Interviewer: Our target is a lipopolysaccharide core biosynthesis protein from Citrobacter.

Its sequence is: MNILKGEPLNDINESNKEDIKACIQQLHRAGLASNDIHAGNFIRTPSGELRIIDLSCKGSLKICQANDILVLQNKYHMNIEGQGLVYKLIQLKEKFRRLSRKMRGK

The starting design, a 66-residue minibinder, is: PERFYFKTGYQLVYDPNERLFDLYDPNGNRLDLKFSFSKNAIEEVAELFSDESMRERFLRVARAAQ

Predicted starting complex, target first:
């Protein structure tokens, strides 16, 4: 069945990043997450509706929400911040992992 | 259409014709996006419902939408 009308985004860039950020923030306010953020998962319909073809989650939704924020920050350089203790711990763990990898990969 | 209420007051509304979910905020406003769930997300999203009857109904609907 073809449940998706519209075109996937070619790229996440300056022209759509605010729309993506707003979409992810709304998902997170509802308790949901994407956990697979890339342009191909965002469909813009001819009427302008934004559709997300795969809301994914491995592990808890709080962890998946943290992953969404970190991807937007680190890969797409968006000015966005997560909330809550789970996010803060995951953020710290990722900063340490990146630092450790850098020190070992010299 | 099938309606599911999160503890937060947000609502999922399933459109069986499109096999997609809409999201409504606690005030009943329709948000400007529609989405589907991957198979591995359905179980985790089901845990957002405290009502066992609603949880079972959500699982049935979301799995059928695959």
């Amino acid at each position: 069945m073809n449940i998706l009308k519209g075109e996937p985004l070619n790229d996440i860039n300056e022209s759509n990043k605010e729309d993506i950020k707003a979409c992810i923030q709304q998902l997170h306010r509802a308790g949901l997450a994407s956990n697979d953020i890339h342009a191909g998962n965002f469909i813009r319909t001819p009427s302008g509706e934004l559709r997300i073809i795969d809301l994914s989650c491995k592990g808890s939704l709080k962890i998946c929400q943290a992953n969404d924020i970190l991807v937007l920050q680190n890969k797409y350089h968006m000015n966005i911040e997560g909330q809550g203790l789970v996010y803060k711990l995951i953020q710290l763990k990722e900063k340490f992992r990146r630092l450790s990898r850098k020190m070992r990969g010299k | 259409p099938e309606r599911f209420y999160f503890k937060t007051g947000y609502q999922l509304v399933y459109d069986p014709n499109e096999r997609l979910f809409d999201l409504y905020d606690p005030n009943g406003n329709r948000l400007d996006l529609k989405f589907s769930f991957s198979k591995n997300a359905i179980e985790e999203v089901a845990e957002l419902f405290s009502d066992e009857s609603m949880r079972e109904r959500f699982l049935r609907v979301a799995r059928a939408a695959q």

Where does it sit?

Designer: Along the target stretch from Arg51 to Gly59, and against a neighbouring patch that includes Cys23, Gln26, Ala30 and Leu32. The structures and binding effects, however plausible, are computed rather than measured.

Interviewer: Take the binder replacements Lys34→Ile + Asn40→Leu. Lys34 lies against the target's similarly charged Arg51, and Asn40 hydrogen-bonds to target Ser56 and Cys57. Is this mutant a stronger or weaker candidate?

Designer: Weaker, by prediction, so the starting design remains the current lead. Ile34 gains a backbone hydrogen bond with target Ile52, and Leu40 meets target Lys58. Losing the polar side chains may outweigh those gains.

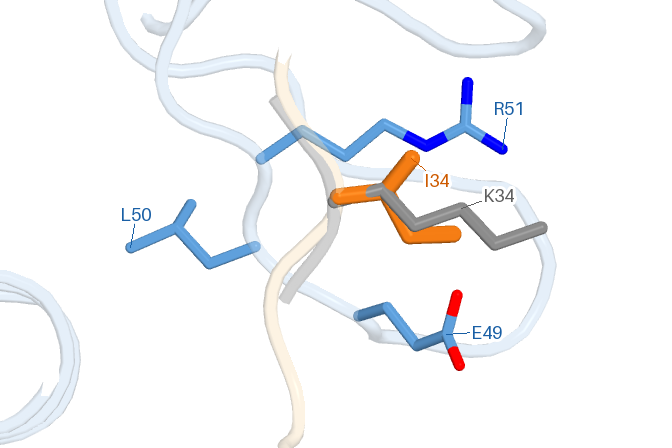
Lys34→Ile near target Glu49 and Arg51, with the old side chain gray, the new one orange and target residues blue. Dashes in these pictures mark polar contacts in a single prediction; a bond that most other predictions lack is treated as absent in the text.

Interviewer: Asn40→Asp + Ser50→Lys changes that same asparagine and a loop serine with no stable target contact. What is the consequence?

Designer: Predicted binding becomes stronger, and this becomes the current lead. Asp40 grazes target Lys58, while Lys50 makes no lasting contact. Binder Leu33 gains target Leu27 and Ile52, and binder Ser36 adds a backbone bond with target Asp54. A negative charge near Lys58 may help, though neither replacement is isolated.

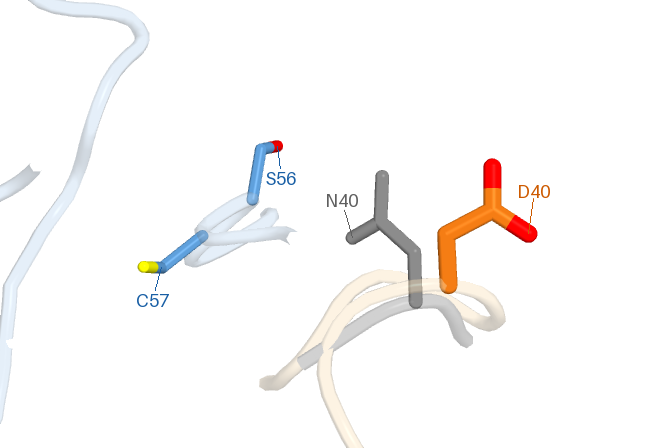
Asn40→Asp beside target Ser56 and Cys57.

Interviewer: Leu31 rests on target Gln26, and Asp40 skims target Lys58. Tighter or looser after Leu31→His + Asp40→Ala?

Designer: Looser, as modelled. His31 hydrogen-bonds to Gln26 and Ala40 contacts Lys58, but perhaps neither makes up for the leucine's nonpolar surface or the aspartate's charge.

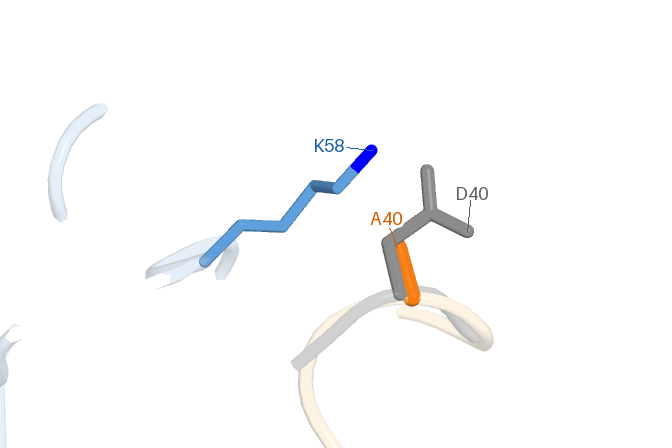
Asp40→Ala beside target Lys58.

Interviewer: In the binder's loop, Leu33 touches target Cys23, Gln26, Leu27 and Ile52, while Lys34 meets target Arg51 and Ile52. Your estimate for Leu33→Ser + Lys34→Ile?

Designer: It greatly weakens predicted binding. Ser33 only brushes Arg51 and Ile52, Ile34 shifts to target Leu55, and binder Glu18 loses its salt bridge to Arg51. Removing a hydrophobic anchor probably lets the loop slip.

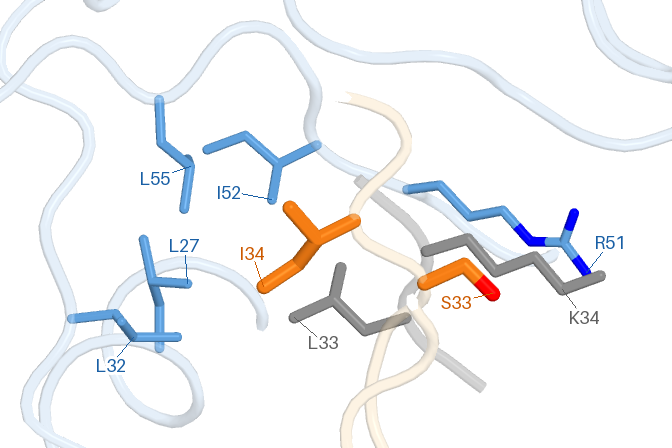
Leu33→Ser + Lys34→Ile near target Leu27, Arg51, Ile52 and Leu55, with the old binder laid onto the new pose.

Interviewer: Glu18 makes that salt bridge, and Phe35 contacts target Leu27, Leu32, Ile52 and Leu55. Would Glu18→Ile + Phe35→Ala be stronger or weaker?

Designer: Neither; it is predicted to be roughly equivalent, and the current lead stays. Ile18 reaches target Asn2 and Leu4, while Ala35 keeps only Leu55. The contacts don't explain why losing the ring is tolerated.

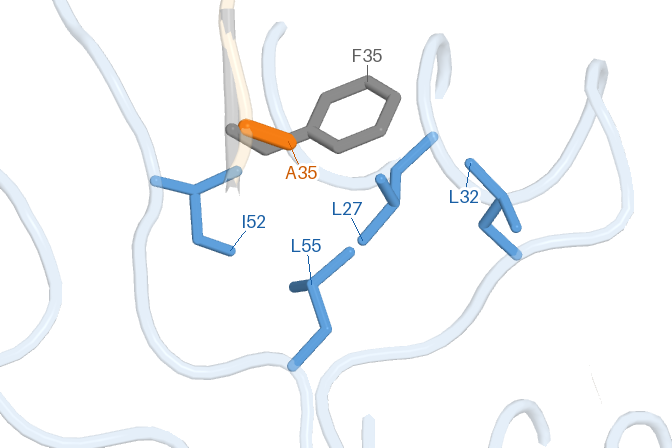
Phe35→Ala among target Leu27, Leu32, Ile52 and Leu55.

Interviewer: Tyr10, on the binder's second strand, covers target Arg29 and Ala30. What follows from Tyr10→Trp + Glu18→Tyr, which also replaces the bridging glutamate?

Designer: Computed binding is about unchanged, so neither is kept. Trp10 covers the same pair, and Tyr18 skims the target's N-terminus. One aromatic ring apparently substitutes for another.

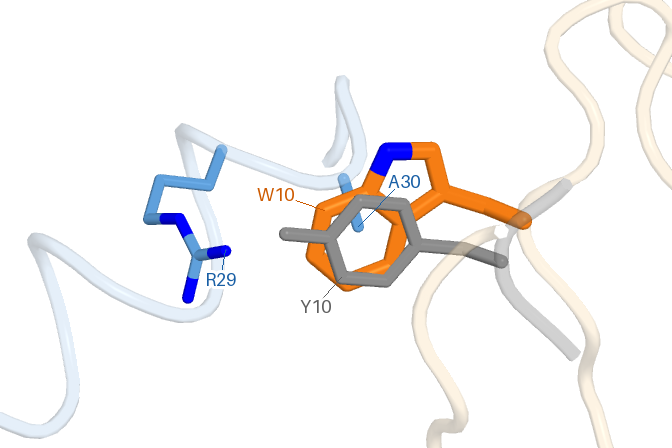
Tyr10→Trp beside target Arg29 and Ala30.

Interviewer: Lys34 neighbours target Arg51, and Ala41, in the binder's first helix, touches target Ser56. Tighter or looser with Lys34→Gln + Ala41→Phe?

Designer: Looser, the prediction says. Yet Gln34 hydrogen-bonds to Arg51, and Phe41 reaches target Leu55, Ser56, Cys57 and Leu61. The ring may crowd a spot better suited to alanine.

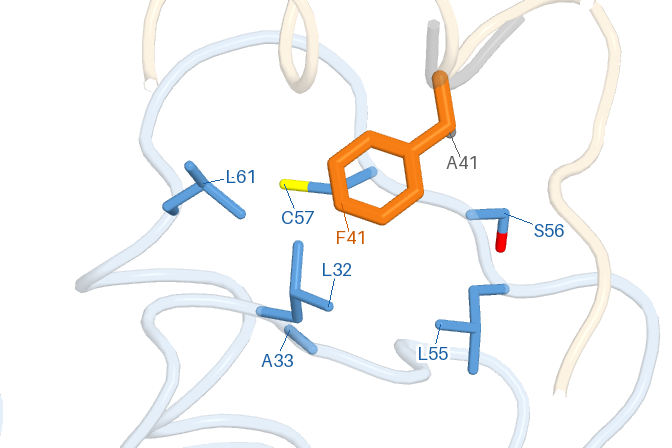
Ala41→Phe near target Leu55, Ser56, Cys57 and Leu61.

Interviewer: Does Tyr10→Arg + Phe37→Met strengthen, weaken or preserve binding? Tyr10 lies over target Arg29 and Ala30, and the loop's Phe37 against target Leu55.

Designer: It weakens it greatly, by this computed estimate. Arg10 hydrogen-bonds to Arg29's backbone and still touches Ala30; Met37 retains Leu55. Trading a ring for a positive charge beside an arginine may be costly.

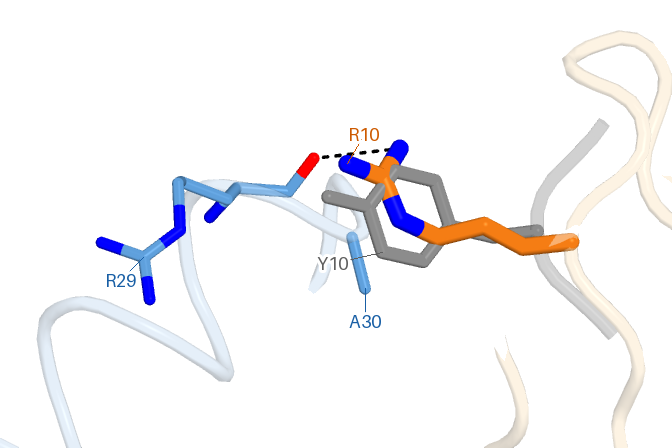
Tyr10→Arg beside target Arg29 and Ala30.

Interviewer: Ser38 sits against target Asp54 and Ser56, bonding to target Leu55's backbone through both its backbone and its hydroxyl. Glu18 pairs with target Arg51. Is Glu18→Ser + Ser38→Asn stronger or weaker?

Designer: Weaker, as predicted. Ser18 grazes target Asn2 and Ile3. Asn38 bonds to Asp54 but loses the side-chain bond to Leu55. That may be the cost, since other mutants tolerate losing Glu18.

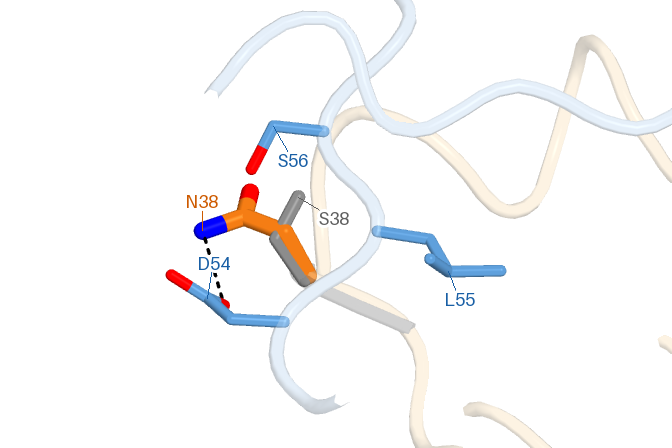
Ser38→Asn beside target Asp54, Leu55 and Ser56.

Interviewer: Phe37 leans on target Leu55, while Glu47, in the first helix, has no regular target partner. What does Phe37→Asn + Glu47→Phe do?

Designer: Expected binding becomes much weaker. No reliable bound arrangement emerges, so new contacts can't be described. Possibly asparagine is too polar to cover Leu55.

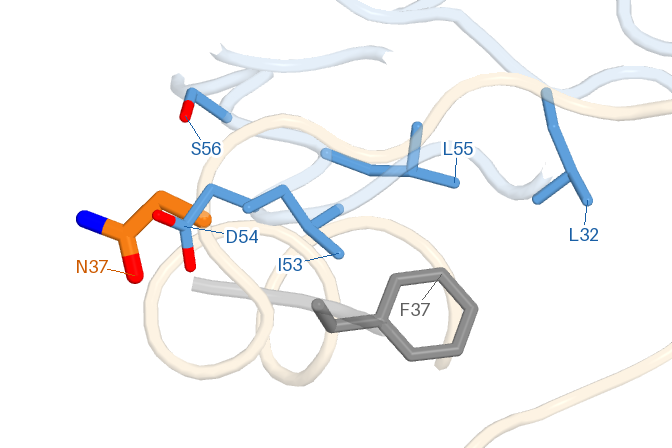
Phe37→Asn near target Leu32 and Leu55, with the mutant laid onto the earlier design's pose.

Interviewer: In the binder's loops, Pro16 has no persistent target contact, and Asp32 lies near the target's likewise negative Glu49. Tighter or looser after Pro16→Glu + Asp32→Asn?

Designer: Much tighter, by prediction, making this the current lead. Glu16 has no stable partner either, and Asn32 lightly touches Glu49. Relief of charge repulsion is plausible, though replacing the proline could also matter.

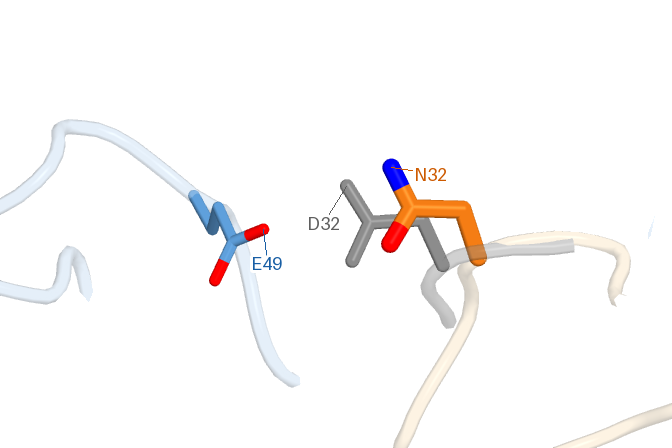
Asp32→Asn beside target Glu49.

Interviewer: The loop's Asn17 brushes target Asn2, and Phe37 meets target Leu55. Your estimate for Asn17→Trp + Phe37→Met?

Designer: It roughly preserves modelled binding and isn't carried forward. Trp17 spreads over target Met1, Asn2 and Ile3, while Met37 keeps Leu55. Methionine thus looks tolerable, implicating Arg10 in the earlier pairing, unless Trp17 compensates here.

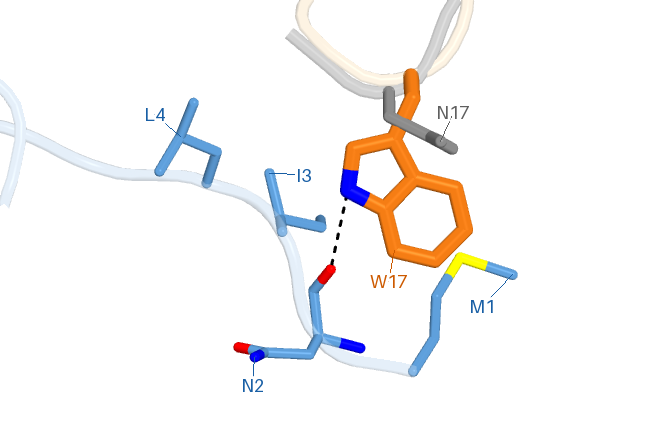
Asn17→Trp near target Met1, Asn2, Ile3 and Leu4.

Interviewer: Tyr10 covers target Arg29 and Ala30, and Leu31 touches target Gln26. Would Tyr10→Met + Leu31→Ala be stronger or weaker?

Designer: Weaker, the modelling suggests. Met10 keeps only Ala30, and Ala31 bonds to Gln26 through its backbone. Thinner coverage of that target helix is the likely cause.

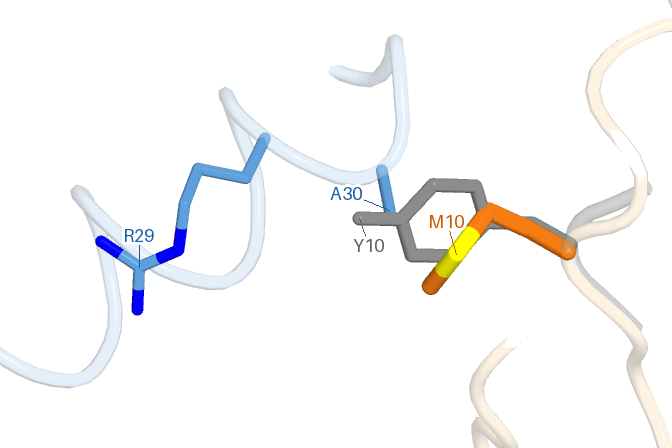
Tyr10→Met beside target Arg29 and Ala30.

Interviewer: Leu33 nestles among target Cys23, Gln26, Leu27 and Ile52, with Phe37 on target Leu55. What consequence does Leu33→Phe + Phe37→Gln have?

Designer: Predicted binding becomes far weaker. Phe33 exchanges Ile52 for target Arg51, Gln37 holds no stable contact, and binder Ser36 loses its backbone bond to Ile52. Bulk at 33 and polarity at 37 may both unsettle the loop.

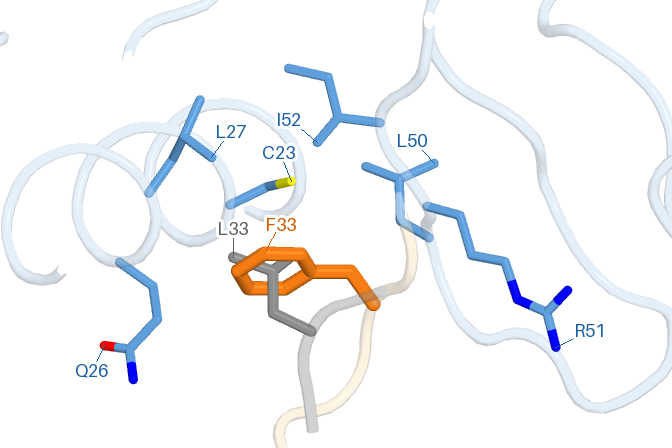
Leu33→Phe among target Cys23, Gln26, Leu27, Arg51 and Ile52.

Interviewer: With Phe37 on target Leu55 and Ala41 on target Ser56, is Phe37→Tyr + Ala41→His tighter or looser?

Designer: Far looser, as computed. Tyr37 keeps Leu55, and His41 bonds to the backbones of target Ala33 and Cys57, but binder Asp40 leaves target Lys58. Crowding at 41 again seems possible, as does a penalty for the added hydroxyl.

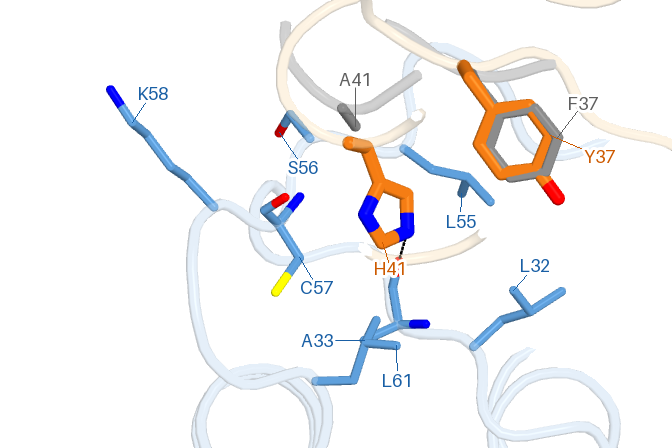
Phe37→Tyr + Ala41→His near target Ala33, Leu55, Ser56 and Cys57.

Interviewer: Glu18 bridges to target Arg51, and Leu23, on the binder's third strand, touches target Ala30. Your estimate for Glu18→Met + Leu23→Val?

Designer: It weakens predicted binding. Met18 skims target Ile3, Leu4 and Lys5, and Val23 scarcely reaches Ala30. Binder Leu31 and Leu33 also lose contacts on that target helix, so valine may be too short.

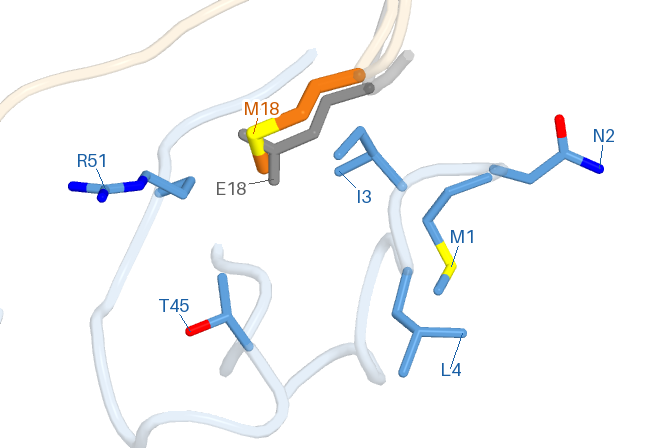
Glu18→Met near target Ile3, Leu4 and Arg51.

Interviewer: Which design comes out best overall?

Designer: The one carrying Pro16→Glu + Asp32→Asn + Asn40→Asp + Ser50→Lys. It is predicted to bind far better than the start, with a confidently modelled interface.

Its sequence is: PERFYFKTGYQLVYDENERLFDLYDPNGNRLNLKFSFSKDAIEEVAELFKDESMRERFLRVARAAQ

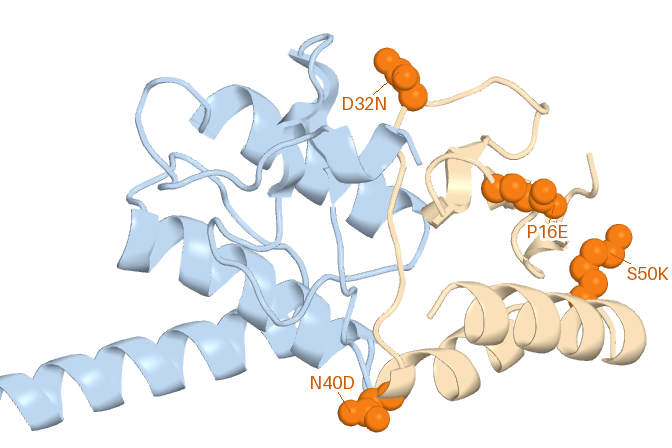
The final complex, with the target pale blue, the binder pale orange and side chains that differ from the start as orange spheres.

Interviewer: What does this target want from a binder?

Designer: The predictions favor a loop whose backbone, at binder positions 34, 36 and 38, hydrogen-bonds along target Ile52, Asp54 and Leu55. They favor leucine at 33, lysine at 34, phenylalanine or perhaps methionine at 37, serine at 38 and a small residue at 41. An aromatic at 10 and leucines at 23 and 31 cover the target helix. Neutral Asn32 appears to suit target Glu49, and negative Asp40 target Lys58, while binder Glu18 and Phe35 look more negotiable.

They disfavor polar residues at 37, bulk at 41, arginine at 10, and shrinking or enlarging Leu33. Because the replacements come in pairs, each preference is an inference. Extra contacts alone are a poor guide, since several mutants gain hydrogen bonds yet lose predicted affinity.